The target is a G domain-containing protein from Ralstonia.

Target sequence: MTEVFARQVLILIGQNNTGKTSFQRHLLNYLCKEDKTRLRTNRSWPVKHQDAPRRFNSIYFANRSYQELRSTLPPIRKYVADALDTGAALTILSSHADASSTLDIEAMYEVSMERGYNPSVAFFSNGFNSYCKMYSKSYNWHERFIISNTRVRPQKNEKELIQSQLKLIAEDFGNLLMRRAALW

Starting minibinder: MAARIRPERPPGPPPELIASERRKTVRARFSTPRYDFDEEATIAIDEKGNARARYDSKIRPRE

Modelled complex:
């Protein structure tokens, strides 16, 4: 009987304002039974959803894209290694999609593979640029996702509608993760 | 209605998964309120002892 759980990394790739941070916050609140209005620290959280398999017990959330805080963070390879060293079943990282991010994404992929993790990637439809297209094809991703978070037309309650959309998407993705973790 | 989460097939399996003689394929079907999923997972142990899993998912909106 194998007891080995396939350890996962999910890299969220997109420029600012594509929904990466809101997606992570809604996922945290859904899977970990939190009620956060903002993510403020990079850390692991226990999964508390009643449907989560026992092995899917923790998620590391990285609040912001590495490039936003590069001057205060360790070099990219150490940053990734430190995140993985928390031992979470799933580690979520974020990156921009531009020329200056290419080597950072490469390092995220390479360190994940070296450490025995299964790196996957998610892009957001409202910001799928030529760099995203290149990154999607550049590595042998365990899985690739497109998150369809189409822009809401300008209107009075636009922000609430965008958040409602992202909340539903994050809950659907959380359900996928829990079912997937059950496949061992 | 278009799926809001769209998995895309990777370009190919990692070489470690292809070379592994201990490869297994597991299939599952499940539903959420908005989608039906038909998943195929290929699971292998690589030469370093790491579990490698690759998923091929079909997602269909529910009516």
């Amino acid at each position: 009987m194998t007891e080995v759980f396939a350890r996962q990394v999910l890299i969220l790739i997109g420029q600012n304002n594509t929904g990466k941070t809101s997606f992570q916050r809604h996922l945290l609140n859904y899977l970990c039974k939190e009620d956060k209005t903002r993510l403020r620290t990079n850390r692991s959280w226990p999964v508390k959803h009643q449907d989560a398999p026992r092995r899917f017990n923790s998620i590391y959330f990285a609040n912001r894209s590495y490039q936003e805080l590069r001057s205060t963070l360790p070099p990219i390879r150490k940053y990734v290694a430190d995140a993985l060293d928390t031992g979470a079943a799933l580690t979520i990282l974020s990156s921009h999609a531009d020329a200056s991010s290419t080597l950072d994404i490469e390092a995220m992929y390479e360190v994940s593979m070296e450490r025995g993790y299964n790196p996957s990637v998610a892009f957001f439809s409202n910001g799928f640029n030529s760099y995203c297209k290149m990154y999607s094809k550049s590595y042998n991703w365990h899985e690739r996702f497109i998150i369809s978070n189409t822009r809401v037309r300008p209107q009075k309650n636009e922000k609430e509608l965008i958040q409602s959309q992202l909340k539903l998407i994050a809950e659907d993705f959380g359900n996928l993760l829990m079912r997937r973790a059950a496949l061992w | 209605m278009a799926a809001r989460i769209r998995p895309e097939r990777p370009p190919g399996p990692p070489p470690e998964l292809i070379a592994s003689e201990r490869r297994k394929t597991v299939r599952a079907r499940f539903s959420t309120p908005r989608y039906d999923f038909d998943e195929e997972a290929t699971i292998a142990i690589d030469e370093k002892g790491n579990a490698r899993a690759r998923y091929d998912s079909k997602i269909r909106p529910r009516e």

All structures and binding changes described here are computed predictions, not experimental observations.

## Trial 1: P11L+E39D+R52W

The binder mutations P11L+E39D+R52W rank better than the start, and this variant becomes the working design. W52 gives up arginine's hydrogen bonds to the target backbone but extends its packing from target M113 and G116 to N118 and H142. L11 still touches target R144, and D39 keeps the salt bridge to target R180. The broad tryptophan ring plausibly helps, though its effect is not isolated.

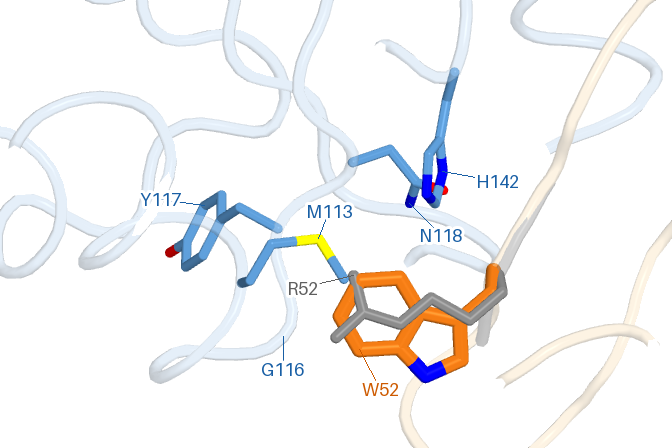
R52W, with the old side chain gray, the new one orange, and target M113, G116, Y117, N118 and H142 blue. The close-ups each come from a single predicted structure, whose polar contacts are dashed; the text follows the consensus of the predictions, so the two can differ.

## Trial 2: A28W+W52Q

A28W+W52Q is predicted to bind worse and is dropped. Q52 hydrogen-bonds to target G116 and H142 but loses the ring's packing, while W28 meets target L183 as alanine did. This suggests that covering the surface beside binder position 52 matters more than forming hydrogen bonds there.

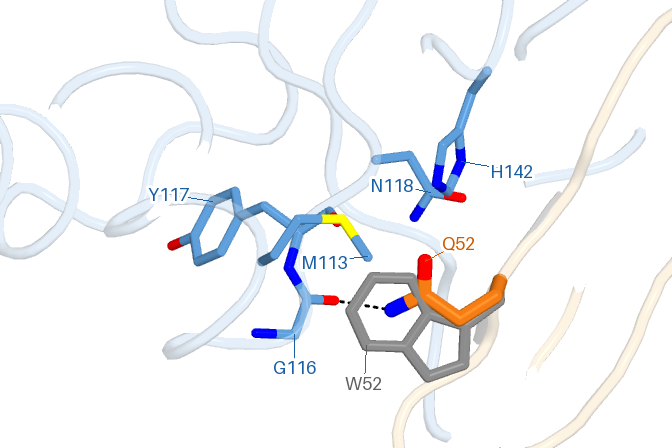
W52Q beside target M113, G116, N118 and H142.

## Trial 3: L11I+A53G

L11I+A53G is inferior by the score and is set aside. Binder residue 11 shifts from target R144 to K137. G53 retains its backbone hydrogen bonds to target N118 and H142, but glycine is flexible and may make its strand less stable.

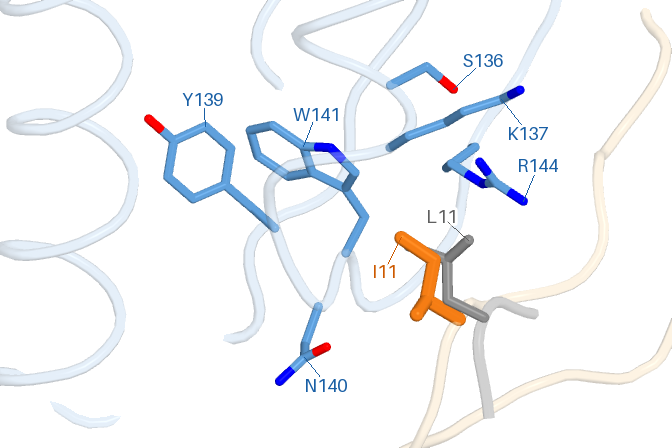
L11I near target K137, W141 and R144.

## Trial 4: P14H+D39M+Y55D

P14H+D39M+Y55D ranks far worse and is discarded. The variant cannot be placed reliably, so only the old contacts offer clues. Methionine cannot form D39's salt bridge to target R180, and aspartate lacks the ring that Y55 lays against target E143, R180 and L183. The acidic E143 might also repel it.

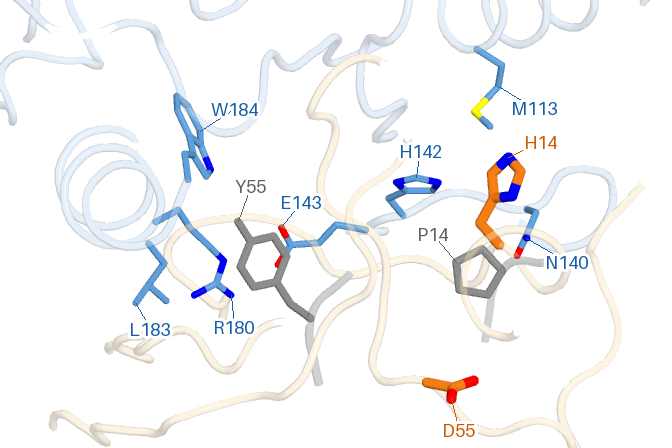
Y55D and P14H on the earlier design's pose, with target H142, E143, R180 and L183.

## Trial 5: A3N+R4F+P7R

A3N+R4F+P7R ranks about the same, so the working design stays. N3 adds a backbone hydrogen bond to target S148, and F4 extends its packing to target L168. However, binder R7 brings a positive charge near target R180, which may offset those gains.

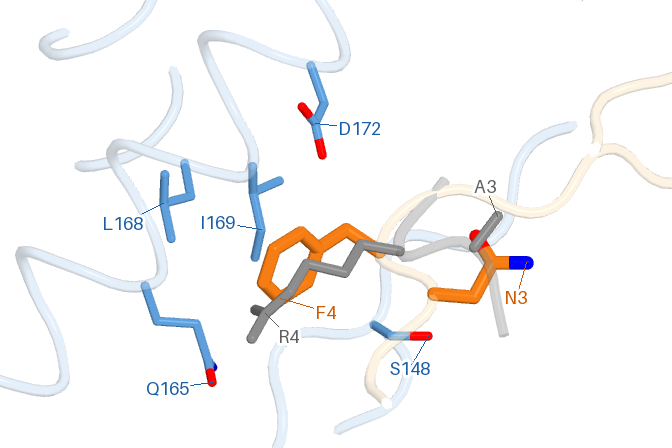
R4F and A3N with target S148, Q165, L168 and I169.

## Trial 6: A28L+R54E

With A28L+R54E, the binder is predicted to bind far worse, and neither mutation is kept. No dependable pose emerges. In the working design, A28 touches target L183, while R54 hydrogen-bonds to target N140 and rests on H142. Added bulk or reversed charge could be responsible.

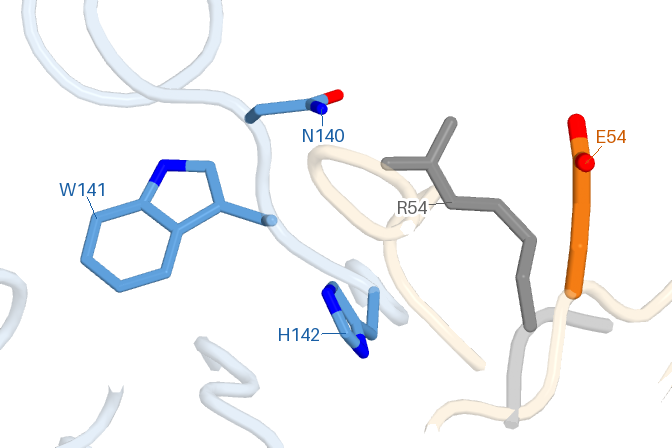
R54E on the earlier design's pose, with target N140, W141 and H142.

## Trial 7: W52H+A53Y

W52H+A53Y is about level by the score and is not adopted. Of tryptophan's packing partners, H52 keeps only target G116. Y53 newly reaches target A6, L183 and W184 and hydrogen-bonds to the L183 backbone. A gain at one position may balance a loss at its neighbor.

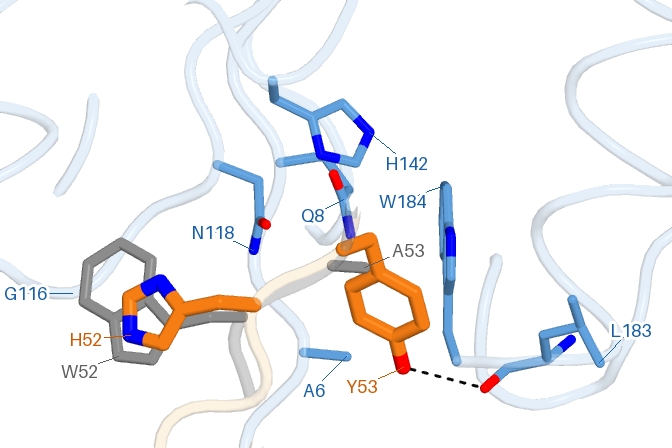
A53Y and W52H among target A6, G116, L183 and W184.

## Trial 8: A51V+A53I

A51V+A53I is predicted to bind better and is carried forward. Both residues keep their backbone hydrogen bonds, while V51 adds contact with target F5 and I53 reaches target A6 and L183. Valine and isoleucine are beta-branched and suit strands, so they probably support this strand while covering nonpolar surface that alanine leaves open.

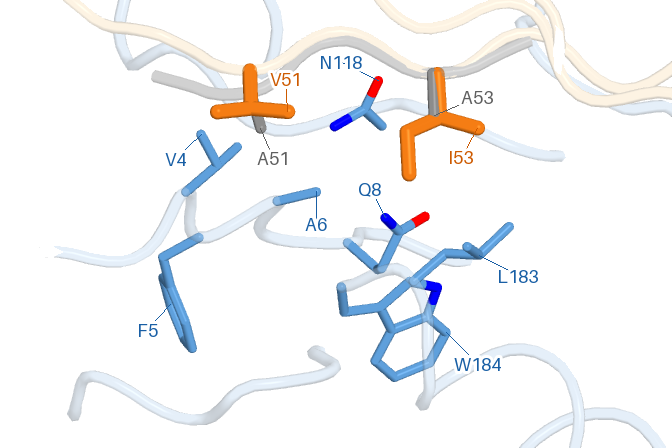
A53I and A51V with target F5, A6, N118 and L183.

## Trial 9: R6K+N50D+I53T

R6K+N50D+I53T is far inferior by the score and is dropped. With no trustworthy pose, the cause is uncertain. Threonine puts a hydroxyl where I53 meets nonpolar target A6 and L183. The other mutations may disturb hydrogen bonds from R6 to target S148 and from N50 to target R7.

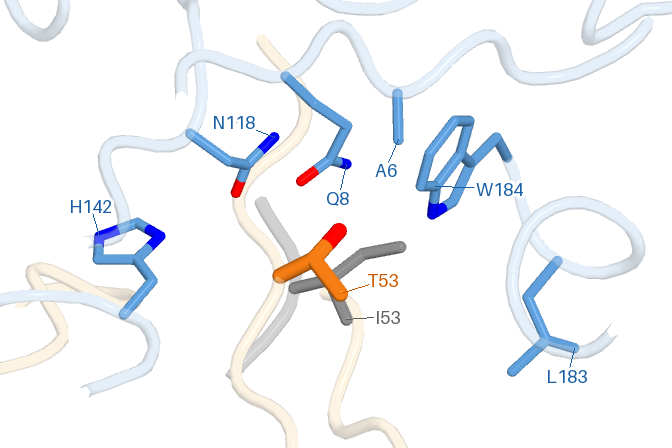
I53T on the earlier design's pose, near target A6, N118, H142 and L183.

## Trial 10: R54Q

R54Q ranks better and joins the working design. Glutamine loses arginine's hydrogen bond to target N140 but stays against target H142. Elsewhere, binder E16 gains contact with target M113, and W52 with target Y117. The benefit belongs to this one mutation, perhaps because a shorter, neutral side chain lets its neighbors settle closer.

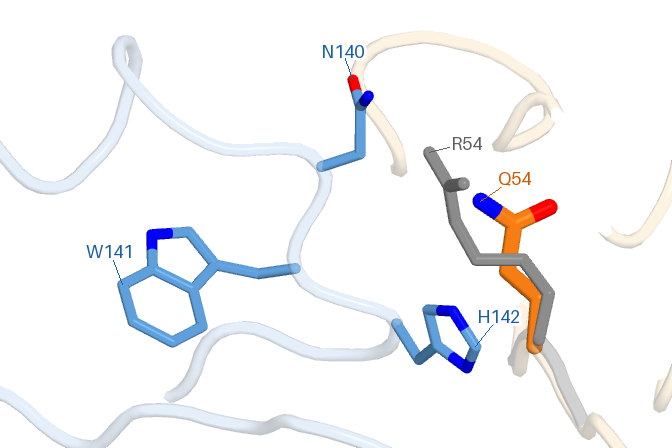
R54Q beside target N140, W141 and H142.

## Trial 11: Y35R+A41F

Predicted binding is far worse with Y35R+A41F, and the pair is rejected. Y35 lies against target D172, whereas R35 finds no lasting partner despite its complementary charge. F41 gains packing on target L183. Losing the tyrosine ring or accommodating the bulky phenylalanine could explain the drop.

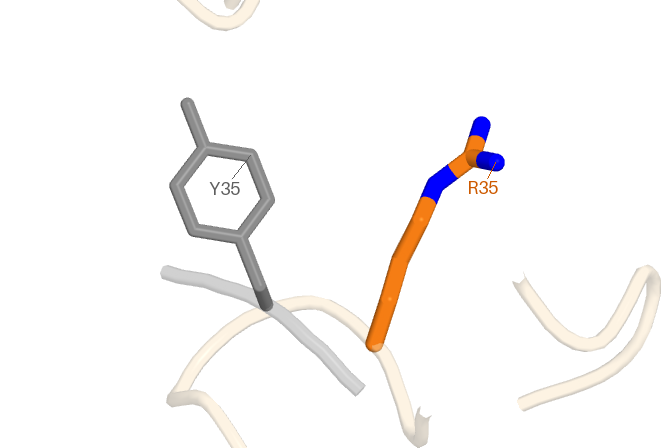
Y35R, with the old binder laid onto the new pose and no target residue close enough to draw.

## Trial 12: E16M

E16M leaves the ranking about unchanged and is not kept. Methionine still touches target M113 but loses glutamate's packing and hydrogen bond with target H142. Those contacts seem either to contribute little or to be compensated by a more nonpolar side chain.

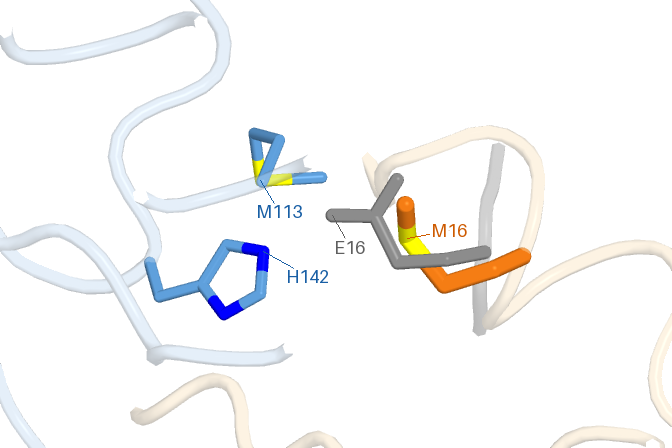
E16M with target M113 and H142.

## Trial 13: P14T+E16N+T32L

P14T+E16N+T32L ranks far worse, leaving the working design in place. T14 loses proline's contact with target H142, and N16 lets go of both target M113 and H142. L32 meets target N175 as threonine did. The contacts point toward binder positions 14 and 16, without separating their effects.

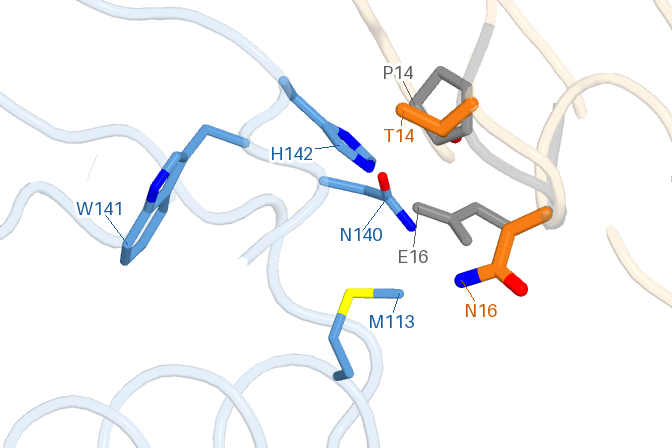
E16N and P14T near target M113, N140 and H142.

## Trial 14: E8V+R34K

By the score, E8V+R34K is inferior, and it is discarded. V8 preserves the backbone pairing with target R144 and the packing on R144 and I146. K34 loses arginine's salt bridge to target D172, the likelier cost. Lysine has the same charge but lacks arginine's reach and forked hydrogen-bonding tip.

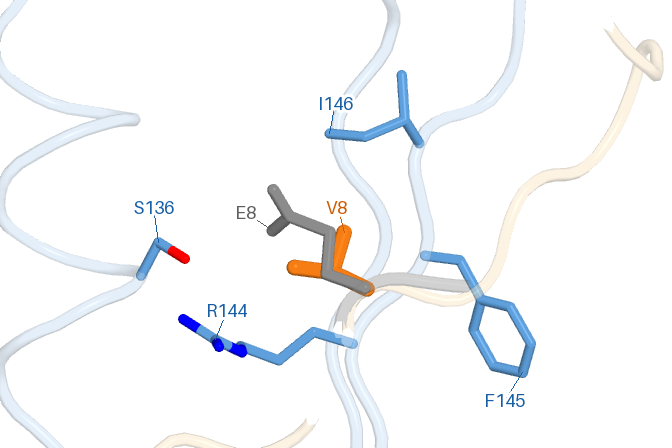
E8V beside target R144, F145 and I146.

## Trial 15: P14G

P14G is predicted to bind worse, so proline stays. Glycine loses the contact with target H142, and binder R4 loses its hold on target Q165 and I169. Removing the side chain probably costs local packing and may loosen the loop.

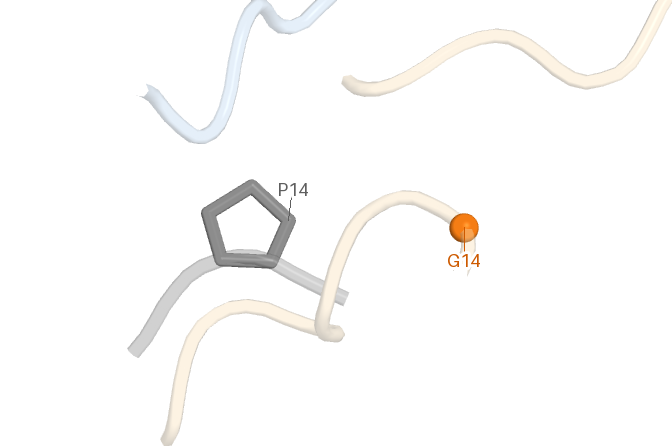
P14G, with the old binder laid onto the new pose and no target residue near enough to show.

## Trial 16: R34Y+D39R

R34Y+D39R ranks far worse and is rejected. Its bound arrangement is uncertain, but neither of these positions can keep its salt bridge. Tyrosine removes the charge facing target D172, and arginine puts a like charge opposite target R180. Lost charge complementarity is a reasonable explanation.

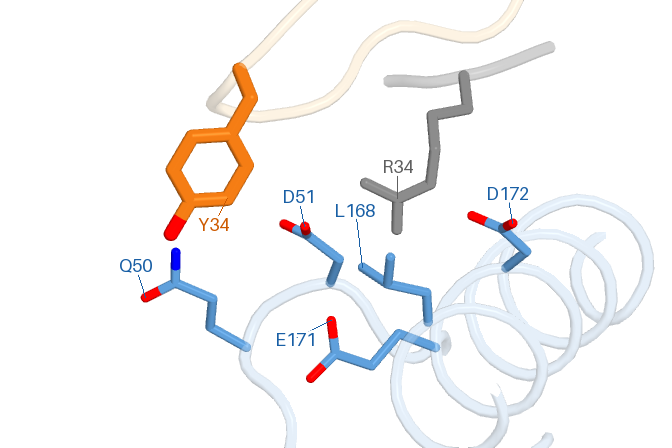
R34Y on the earlier design's pose, with target L168, E171 and D172.

## Trial 17: P10D+L11W+E16Y

P10D+L11W+E16Y is predicted to bind about equally well and is not adopted. W11 leaves target K137 and R144 for a wider patch including F123, F128 and I146. Y16 trades target M113 and H142 for N140, and D10 makes no stable contact. The new interactions may merely replace those lost.

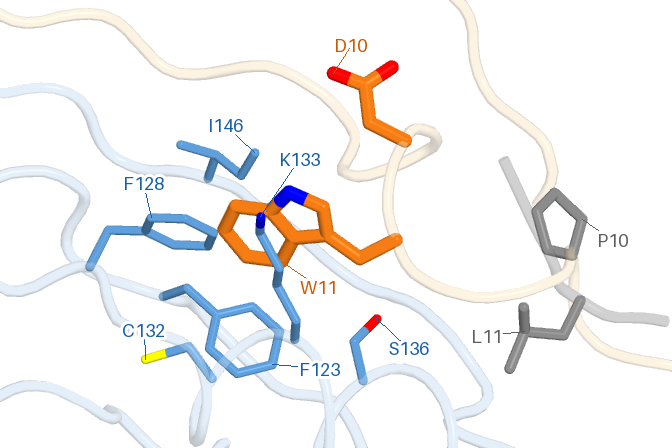
L11W and P10D, with the old binder laid onto the new pose, near target F123, F128 and I146.

## Trial 18: P14L+R23Q

P14L+R23Q is superior by the score and becomes the working design. L14 keeps the contact with target H142 and extends to N140, while binder Y35 gains a hydrogen bond to target D172. Binder residue 23 has no persistent target contact before or after. Leucine's reach is the more visible explanation, though R23Q could act indirectly.

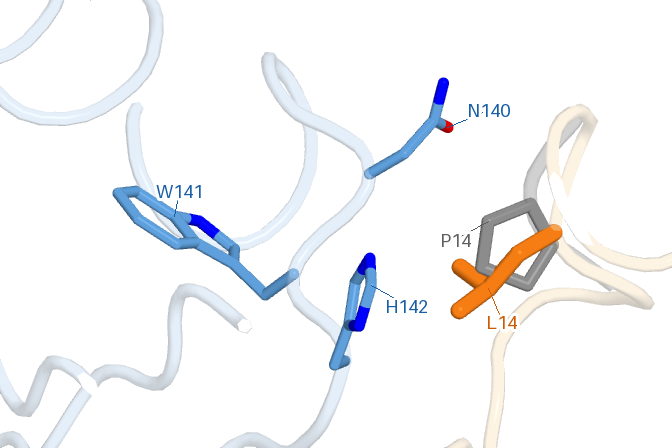
P14L beside target N140, W141 and H142.

## What the target wants

This last working design is the best overall. It carries P11L+P14L+R23Q+E39D+A51V+R52W+A53I+R54Q, ranks far better than the start and has a confidently predicted interface.

Final sequence: MAARIRPERPLGPLPELIASERQKTVRARFSTPRYDFDDEATIAIDEKGNVWIQYDSKIRPRE

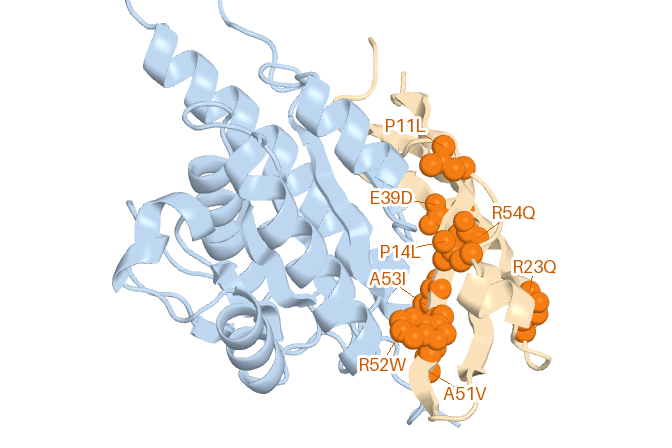
The final complex, with the target pale blue, the binder pale orange and side chains changed from the start as orange spheres.

The predictions favor backbone hydrogen bonds surrounded by nonpolar packing. Binder residues 4, 6 and 8 pair with the backbone of target S148, I146 and R144, while I5 and P7 cover target F145. Binder residues 51 and 53 bond to target N118, with 53 also reaching H142. The preferred combination there is beta-branched hydrophobic residues at 51 and 53, facing target A6, and a large aromatic at 52 against target M113, G116 and H142. Nearby, neutral glutamine is favored at binder position 54, and a nonpolar residue such as leucine at 14.

Along the target helix, the best-ranked designs keep binder R34 and Y35 on target D172, F30 and F37 against target L176 and R179, and an acidic residue 39 opposite target R180.

The predictions argue against glycine at binder position 14. Less certainly, because the mutations come in groups, they disfavor glycine or threonine at 53, acidic residues at 54 or 55, bulk at 28, and disruption of either salt bridge.